# Questions and answers on a minibinder for acyl carrier protein phosphodiesterase

The target is acyl carrier protein phosphodiesterase from Methanococcus, possibly a single domain of it.

Target sequence: MPNLYSHLVLSKIFLEKERLNVNENLDMNNFYFGACVPDIGYFSGIERKITHFYESNPEDLFENRTFFEKSFLKGYKLHIHLDNIWKYEIRLKNNISIEKNAKIYNYFDSFLENRFDVKIDSFKSYIFKGECKFLKKLNIEEDTCKNWKKTAFYTVSDFQLNEKYQKIIDSYLKILKIS

Starting design, a 77-residue minibinder: MSKFNVKLLPNPDDDDDYYWVFISLGENAKNKKARLEEVFKLIKKHPELVPVVRKQGGFLLVLIKKENFEKLKKLLE

Nothing here was measured in a lab: the structures are computed, and so is each effect, called from how favorably a structure prediction model rates the interface.

1. True or false: relative to the reference, here the starting design, p.Phe22Thr/p.Gln56Asn/p.Lys65Tyr would favor binding to the target? In the reference, Phe22 on strand 2 packs against target Tyr42. Gln56 on strand 3 hydrogen-bonds to target Tyr42 and to the backbone of Thr151, and lies against Ala152 and Tyr154. Lys65 on strand 4 only grazes target Glu99. False; the mutations are predicted to disfavor binding strongly, and the reference stays. The model no longer places the binder with confidence, so new contacts can't be read. Asn has the same amide as Gln on a shorter side chain, which may leave it short of its partners.

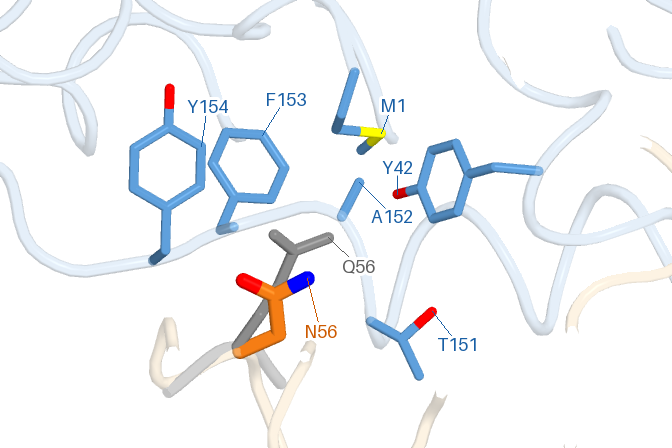
Close-up of p.Gln56Asn laid onto the earlier design's pose, with target Met1, Tyr42, Thr151, Ala152, Phe153 and Tyr154; the old side chain is gray, the new one orange and the target's residues blue. Here and below, any dashes link polar atoms that lie close in one sampled model; the text goes by what most predictions agree on, which may be fewer bonds.

2. Is there any binding benefit from p.Asp16Pro/p.Phe59Tyr/p.Leu63Met? Asp16 sits in the loop before strand 2 and has no lasting contact with the target. On strand 4, Phe59 packs on target Thr151, and Leu63 on Ile98 and Glu99. None is predicted. The combination is a liability, though not among the most severe kind, and the reference is unchanged. The complex is not modelled confidently, so the contacts can't show which of the three mutations does the harm.

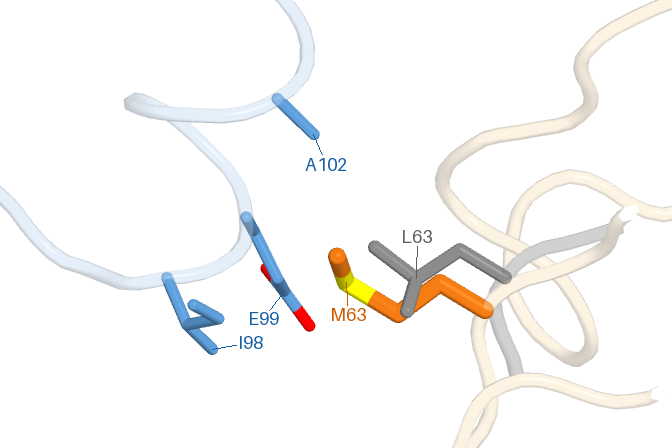
Close-up of p.Leu63Met with target Ile98, Glu99 and Ala102.

3. With p.Asn11Ser/p.Asp16Val/p.Gln56Trp, is binding to the target tightened or loosened? Asn11 and Asp16, both in the loop between strands 1 and 2, make no steady contact. Gln56 still has its hydrogen bonds to target Tyr42 and the Thr151 backbone. Loosened, and by a wide margin, in the prediction; the reference stands. No trustworthy placement emerges for the new side chains. Trp is far bulkier than Gln and lacks its amide, so it probably can't replace those polar contacts.

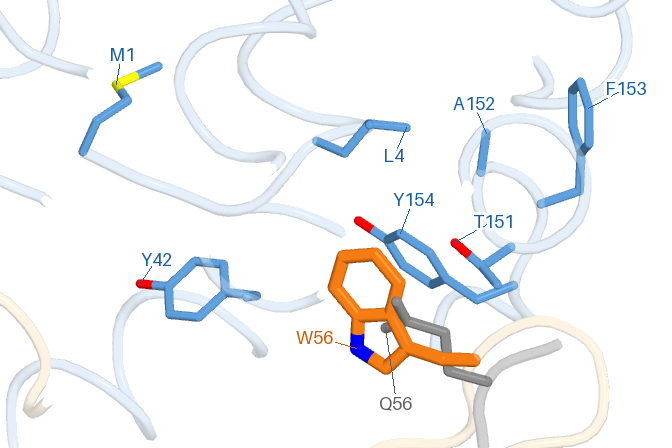
Close-up of p.Gln56Trp with target Met1, Leu4, Tyr42, Thr151, Ala152, Phe153 and Tyr154.

4. Does p.Leu9Phe/p.Leu61Lys/p.Lys65His reduce the binder's affinity for the target? Leu9 on strand 1 packs on target Tyr42. On strand 4, Leu61 touches nothing steadily and Lys65 only brushes Glu99. No, affinity is predicted to increase, and this design, with all three mutations, becomes the reference. Phe9 now covers both Tyr42 and Phe43 of the target, and the binder's Trp20 also reaches Tyr42. Some contacts disappear, including the one from Gln56 to Tyr42. A larger aromatic ring beside two target aromatics is a plausible source of the gain, but the mutations were not separated.

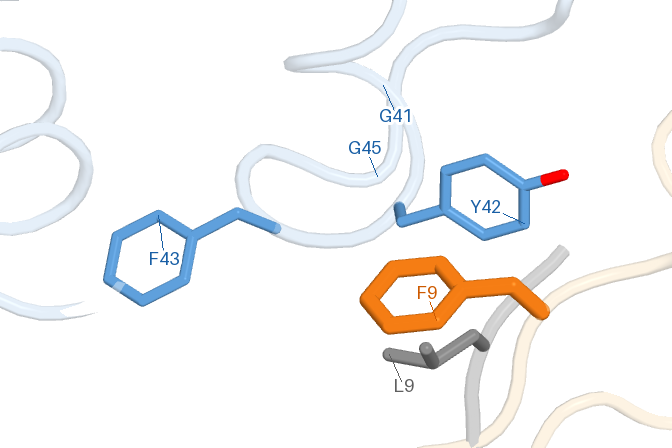
Close-up of p.Leu9Phe with target Gly41, Tyr42, Phe43 and Gly45.

5. True or false: relative to the new reference, p.Phe9Gln/p.Tyr18Gly/p.Phe59Ala would favor binding to the target? Phe9 packs on target Tyr42 and Phe43. Tyr18 on strand 2 packs on Ile98 and Glu99 and hydrogen-bonds to Glu99. Phe59 lies on Thr151. False; binding is predicted to be strongly disfavored, and the reference is kept. The predicted pose is too uncertain to interpret. All three mutations remove an aromatic ring from the interface, which likely costs much of its nonpolar contact.

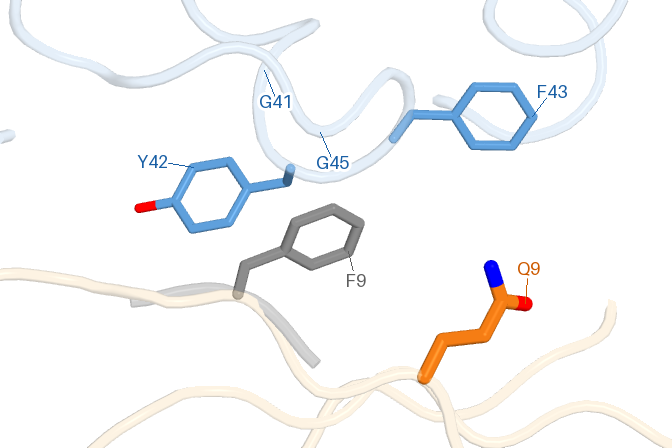
Close-up of p.Phe9Gln laid onto the earlier design's pose, with target Gly41, Tyr42, Phe43 and Gly45.

6. Is any binding benefit expected from p.Ser24Gln/p.Arg54Ser/p.Gly58Leu? Ser24 on strand 2 and Gly58 in the loop after strand 3 have no settled contacts. Arg54 on strand 3 hydrogen-bonds to target Asn106 and packs on Tyr154. None; the design is predicted to be worse, and the reference remains. Gln24 glances off target Phe43 and Asn147, while Leu58 packs on Thr151 and pairs with it backbone to backbone. Ser54 merely grazes Asn106, and Gln56 loses its contacts with Thr151 and Ala152. Ser is probably too short to do Arg's work at position 54.

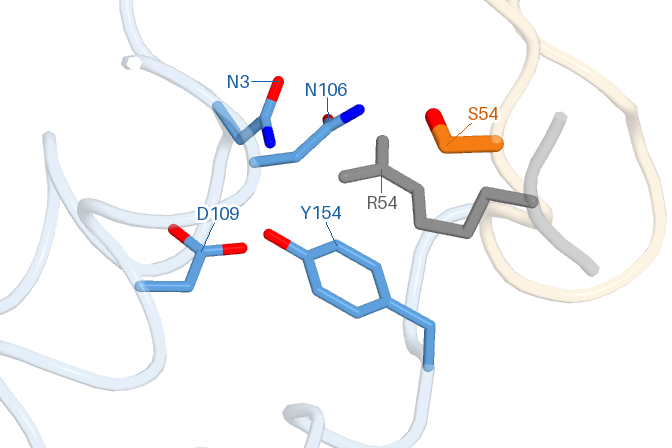
Close-up of p.Arg54Ser with target Asn3, Asn106, Asp109 and Tyr154.

7. With p.Lys7Glu/p.Asp14Ser/p.Lys55Arg, is binding tightened or loosened? The side chain of Lys7, on strand 1, hydrogen-bonds to the backbone of target Phe43. Asp14, in the loop, forms a salt bridge with target Lys87 and a hydrogen bond with Tyr54. Lys55 on strand 3 skims Tyr154. Loosened, by a large predicted margin, so the reference holds. The model finds no dependable arrangement for the complex. Ser14 has no charge to offer Lys87, a likely part of the loss.

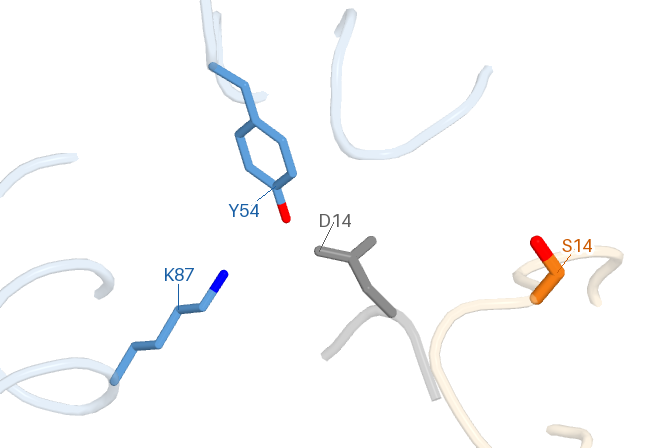
Close-up of p.Asp14Ser laid onto the earlier design's pose, with target Tyr54 and Lys87.

8. Does p.Lys7Tyr/p.Arg54Met/p.Gly57Ser reduce the binder's affinity for the target? Lys7 holds the Phe43 backbone, and Arg54 contacts Asn106 and Tyr154. Gly57, in the loop after strand 3, pairs backbone to backbone with target Phe153. Yes, affinity is predicted to fall sharply, and the reference is unchanged. Again the interface can't be resolved. Met is nonpolar and can't renew Arg54's hydrogen bond to Asn106, which may contribute.

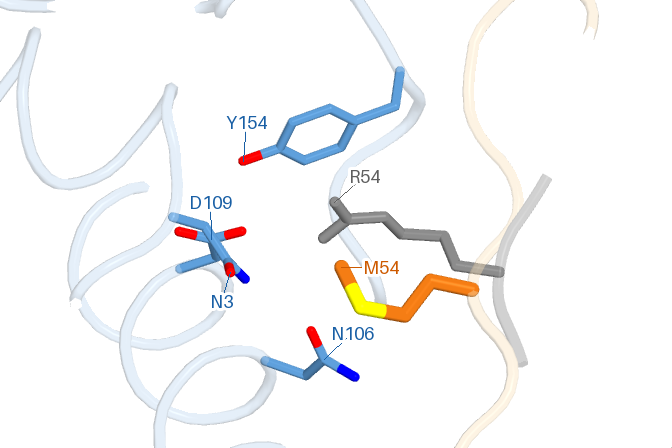
Close-up of p.Arg54Met with target Asn3, Asn106, Asp109 and Tyr154.

9. True or false: relative to the reference, p.Phe9Tyr/p.Asn11Ala/p.Pro12Glu would favor binding to the target? Phe9 packs on target Tyr42 and Phe43. In the adjoining loop, Asn11 touches Ile98 lightly and Pro12 does the same to Tyr42. True, by a large margin in the prediction; all three mutations are carried forward in a new reference. Tyr9 packs on Gly41, Tyr42 and Arg48, and its side chain hydrogen-bonds to the backbone of Ile46 and Arg48. Glu12 forms a salt bridge with Arg91, hydrogen-bonds to Asn101 and the Met1 backbone, and packs on Ile98. Ala11 adds little contact. The likeliest reason is new polar and charged pairing at positions 9 and 12, though their shares are unknown.

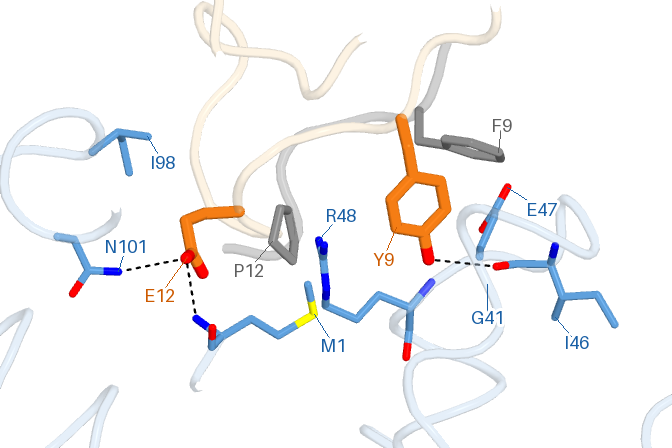
Close-up of p.Phe9Tyr and p.Pro12Glu with target Met1, Gly41, Ile46, Glu47, Arg48, Ile98 and Asn101.

10. Is there any binding benefit from p.Tyr18Asn/p.Phe22Pro/p.Gln56Leu? In this reference, Tyr18 packs on target Ile98 and Phe22 on Tyr42, while Gln56 again hydrogen-bonds to Tyr42 as well as to the Thr151 backbone. None; the combination is predicted to be a serious liability, and the reference stays. Asn18 still meets Ile98, but Pro22 hardly reaches Tyr42. Leu56 packs on Tyr42 and Tyr154 without any hydrogen bond, and Tyr9 loses both of its own. Leu's nonpolar side chain can't satisfy the polar partners Gln56 had, a probable factor.

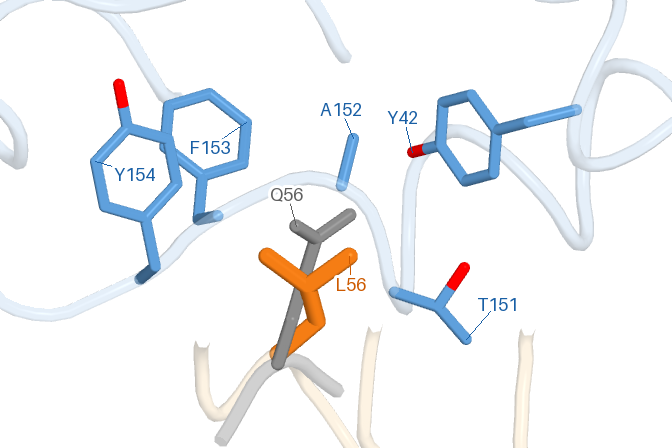
Close-up of p.Gln56Leu with target Tyr42, Thr151, Ala152, Phe153 and Tyr154.

11. With p.Tyr9Leu/p.Glu12Asp/p.Gly58Leu, is binding tightened or loosened? Tyr9 and Glu12 hold the contacts just described, and Gly58 has none of note. Loosened, and heavily, by prediction; the reference is retained. Leu9 keeps only the packing on target Tyr42. Asp12 keeps the Arg91 salt bridge and the Ile98 contact but loses Met1 and Asn101. Leu58 finds no partner. Leu has no hydroxyl to hydrogen-bond with, which likely accounts for some of the drop.

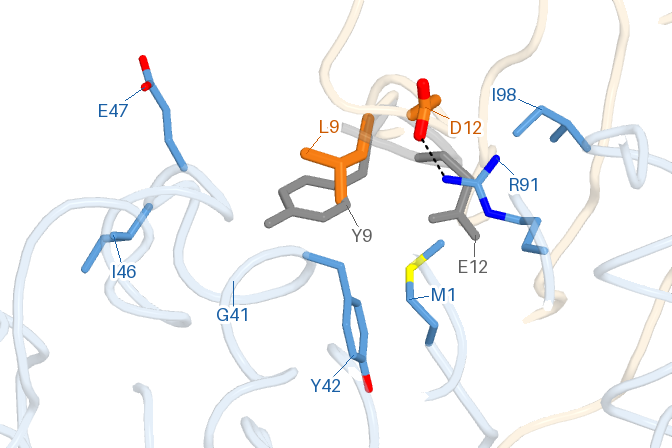
Close-up of p.Glu12Asp and p.Tyr9Leu with target Met1, Gly41, Tyr42, Ile46, Glu47, Arg91 and Ile98.

12. Does p.Tyr18Lys/p.Phe22Lys/p.Leu63Lys reduce the binder's affinity for the target? Tyr18 packs on target Ile98, Phe22 on Tyr42, and Leu63 on Ile98 and Glu99. Yes, a steep decrease is predicted, and the reference is unaltered. The model has no confident docking to show. Three charged side chains replace three largely nonpolar ones, and charge is poorly suited to packing against Ile98 or Tyr42.

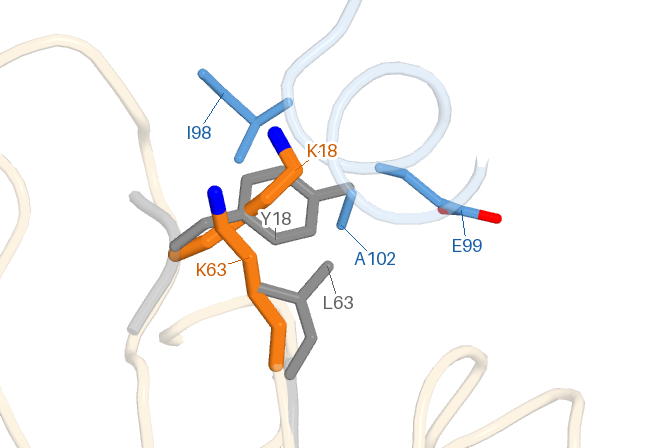
Close-up of p.Leu63Lys and p.Tyr18Lys laid onto the earlier design's pose, with target Ile98, Glu99 and Ala102.

13. True or false: relative to the reference, p.Glu12His/p.Asp14Met/p.Phe59Ser would favor binding to the target? Glu12 and Asp14 both form salt bridges with target Arg91, and Phe59 packs on Thr151. False; binding is predicted to be strongly disfavored, and the reference continues. His12 just skims Ile46, Glu47 and Arg48, Met14 packs on Ile98, and Ser59 touches nothing reliably. Tyr9 also loses its hydrogen bonds. Removing two negative charges near Arg91 is the likely main cost.

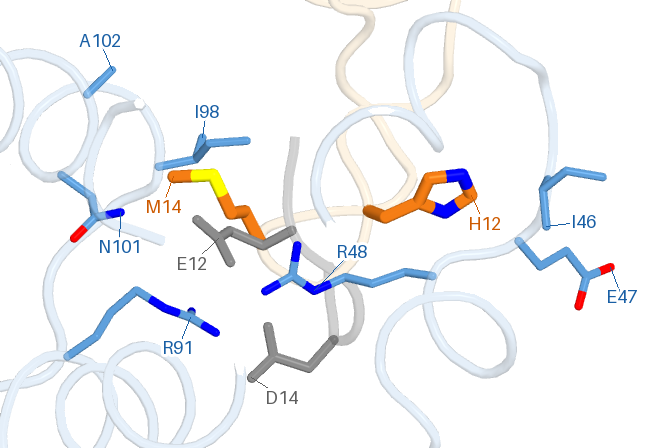
Close-up of p.Glu12His and p.Asp14Met with target Ile46, Glu47, Arg48, Arg91, Ile98, Asn101 and Ala102.

14. Is any binding benefit expected from p.Val52Met/p.Arg54Lys/p.Gly57Pro? On strand 3, Val52 packs on target Lys103 and Arg54 on Tyr154; Gly57 lightly touches Thr151 and Phe153. None; the design is predicted to be worse, and the reference is kept. Yet Met52 reaches Ala102, Lys103 and Asn106, Lys54 gains a hydrogen bond to Asn106, and Pro57 packs on Thr151 and Phe153. The visible loss is at Gln56, which gives up Tyr42 and Ala152. The contacts don't fully explain the result.

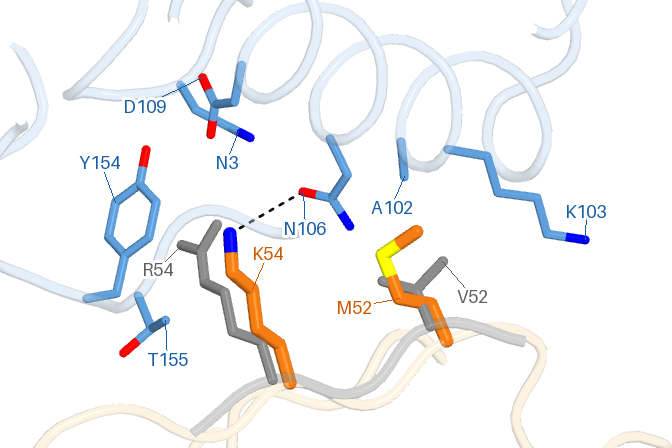
Close-up of p.Arg54Lys and p.Val52Met with target Asn3, Ala102, Lys103, Asn106, Asp109, Tyr154 and Thr155.

15. With p.Ala11Phe/p.Glu12Asp/p.Lys33Glu, is binding tightened or loosened? Ala11 grazes target Arg48 and Ile98, Glu12 engages Met1, Arg91, Ile98 and Asn101, and Lys33 on helix 1 is away from the target. Loosened, by a wide predicted margin, so the reference survives. Phe11 packs on Ile98, and Asp12 forms salt bridges with Arg48, Lys87 and Arg91. But Lys7 loses the Phe43 backbone and Tyr9 loses that of Ile46. More salt bridges do not rescue this design, and its contacts leave the reason open.

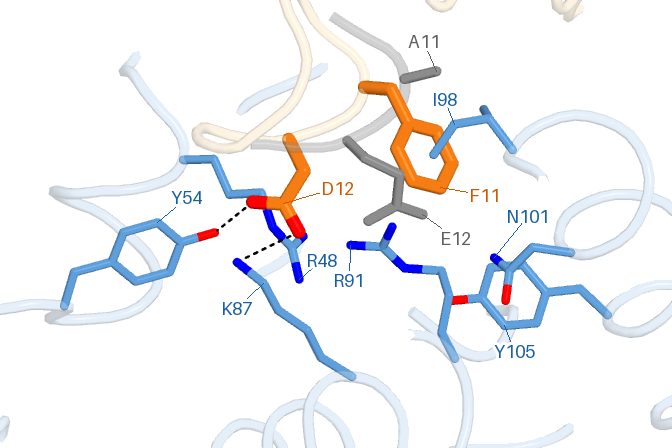
Close-up of p.Glu12Asp and p.Ala11Phe with target Arg48, Tyr54, Lys87, Arg91, Ile98, Asn101 and Tyr105.

16. Does p.Asp13Gln/p.Tyr18Phe/p.Gly57Ser reduce the binder's affinity for the target? Asp13, in the loop, forms a salt bridge with target Lys87 and a hydrogen bond with Tyr54. Tyr18 packs on Ile98, and Gly57 lightly meets Thr151 and Phe153. Yes, affinity is predicted to drop greatly, and the reference stays. Gln13 turns to the backbone of Arg48 and Lys49, Phe18 packs on Ile98 and Glu99, and Ser57 changes little. The Asp14 salt bridge with Arg91 goes too. Neutral Gln can't pair with Lys87 as Asp did, a likely contributor.

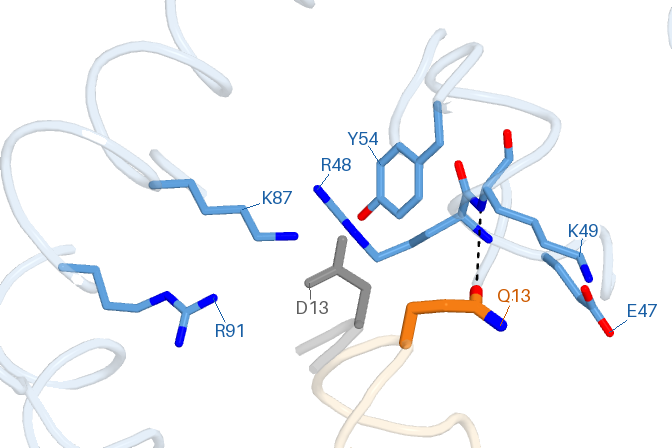
Close-up of p.Asp13Gln with target Glu47, Arg48, Lys49, Tyr54, Lys87 and Arg91.

17. True or false: relative to the reference, p.Tyr9Phe/p.Glu12Asp/p.Val52Arg would favor binding to the target? Tyr9 hydrogen-bonds to the backbone of target Ile46 and Arg48, Glu12 pairs with Arg91, and Val52 packs on Lys103. False; the mutations are predicted to disfavor binding strongly, and the reference remains. No reliable pose is available. Phe9 keeps the ring but not the hydroxyl, so losing those hydrogen bonds may matter, though the other two mutations could weigh as much.

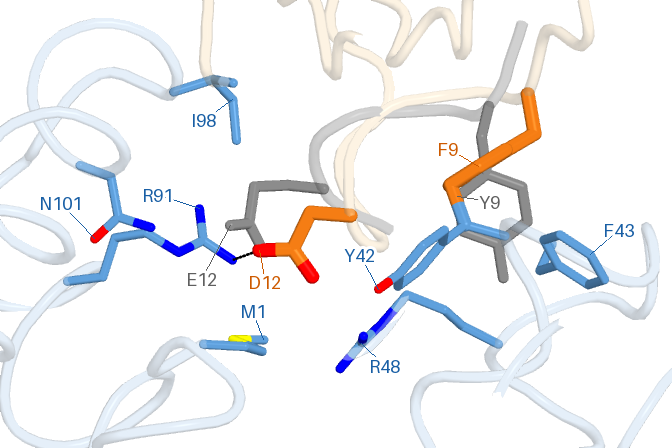
Close-up of p.Glu12Asp and p.Tyr9Phe with target Met1, Tyr42, Phe43, Arg48, Arg91, Ile98 and Asn101.

18. Is there any binding benefit from p.Lys7Ile/p.Gln56Glu/p.Gly58Leu? Lys7 hydrogen-bonds to the backbone of target Phe43, Gln56 to Tyr42 and the Thr151 backbone, and Gly58 has no firm contact. None; a plain loss is predicted, and the reference is unchanged. Ile7 only brushes Tyr42, Glu56 packs on Tyr154 alone, and Leu58 finds nothing. Arg54 does gain a hydrogen bond to Asn106 and a salt bridge with Asp109. That seems not to offset the hydrogen bonds lost at positions 7 and 56.

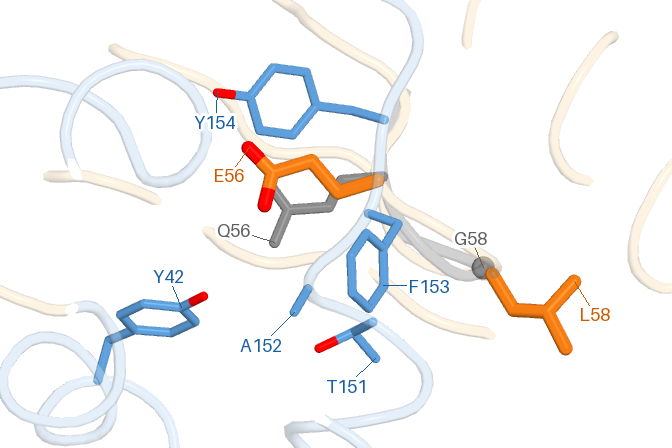
Close-up of p.Gln56Glu and p.Gly58Leu with target Tyr42, Thr151, Ala152, Phe153 and Tyr154.

The best design overall is therefore the one from question 9, which carries p.Leu9Tyr/p.Asn11Ala/p.Pro12Glu/p.Leu61Lys/p.Lys65His relative to the start and is predicted to bind far better than it.

Final design: MSKFNVKLYPAEDDDDDYYWVFISLGENAKNKKARLEEVFKLIKKHPELVPVVRKQGGFLKVLIHKENFEKLKKLLE

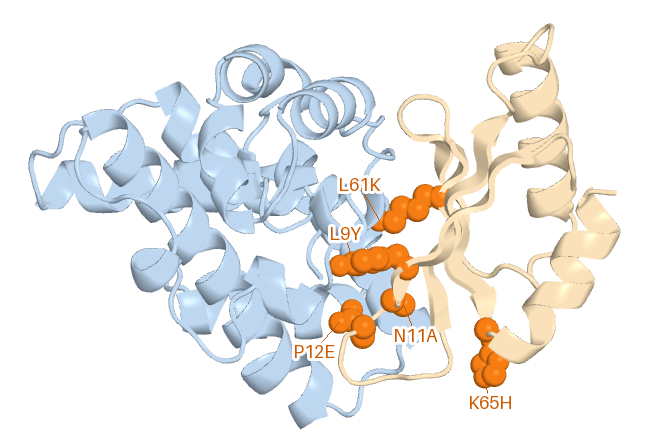
The whole final complex, with the target pale blue, the binder pale orange and the side chains that differ from the start shown as orange spheres.

What does this target want from a binder? The predictions favor an aromatic side chain with a hydroxyl at position 9, where Tyr can both pack on target Tyr42 and hydrogen-bond to the backbone of Ile46 and Arg48. Position 12 favors Glu, facing Arg91 and Asn101; Asp and His there appear only in losing designs. Asp at 13 and 14 suits the positive charge of Lys87 and Arg91. Gln56 looks hard to replace: Asn, Trp, Leu and Glu all come with losses. Lys7 and Arg54 also seem worth keeping, as does the nonpolar surface of Tyr18, Phe22, Phe59 and Leu63.

What is best avoided? The predictions speak against Lys in the nonpolar patch, neutral side chains in the acidic loop, and changes to Gly57 or Gly58. Because mutations were always made together, these are leanings for each position, not isolated effects. Extra contacts alone are also a poor guide, since several losing designs gained some.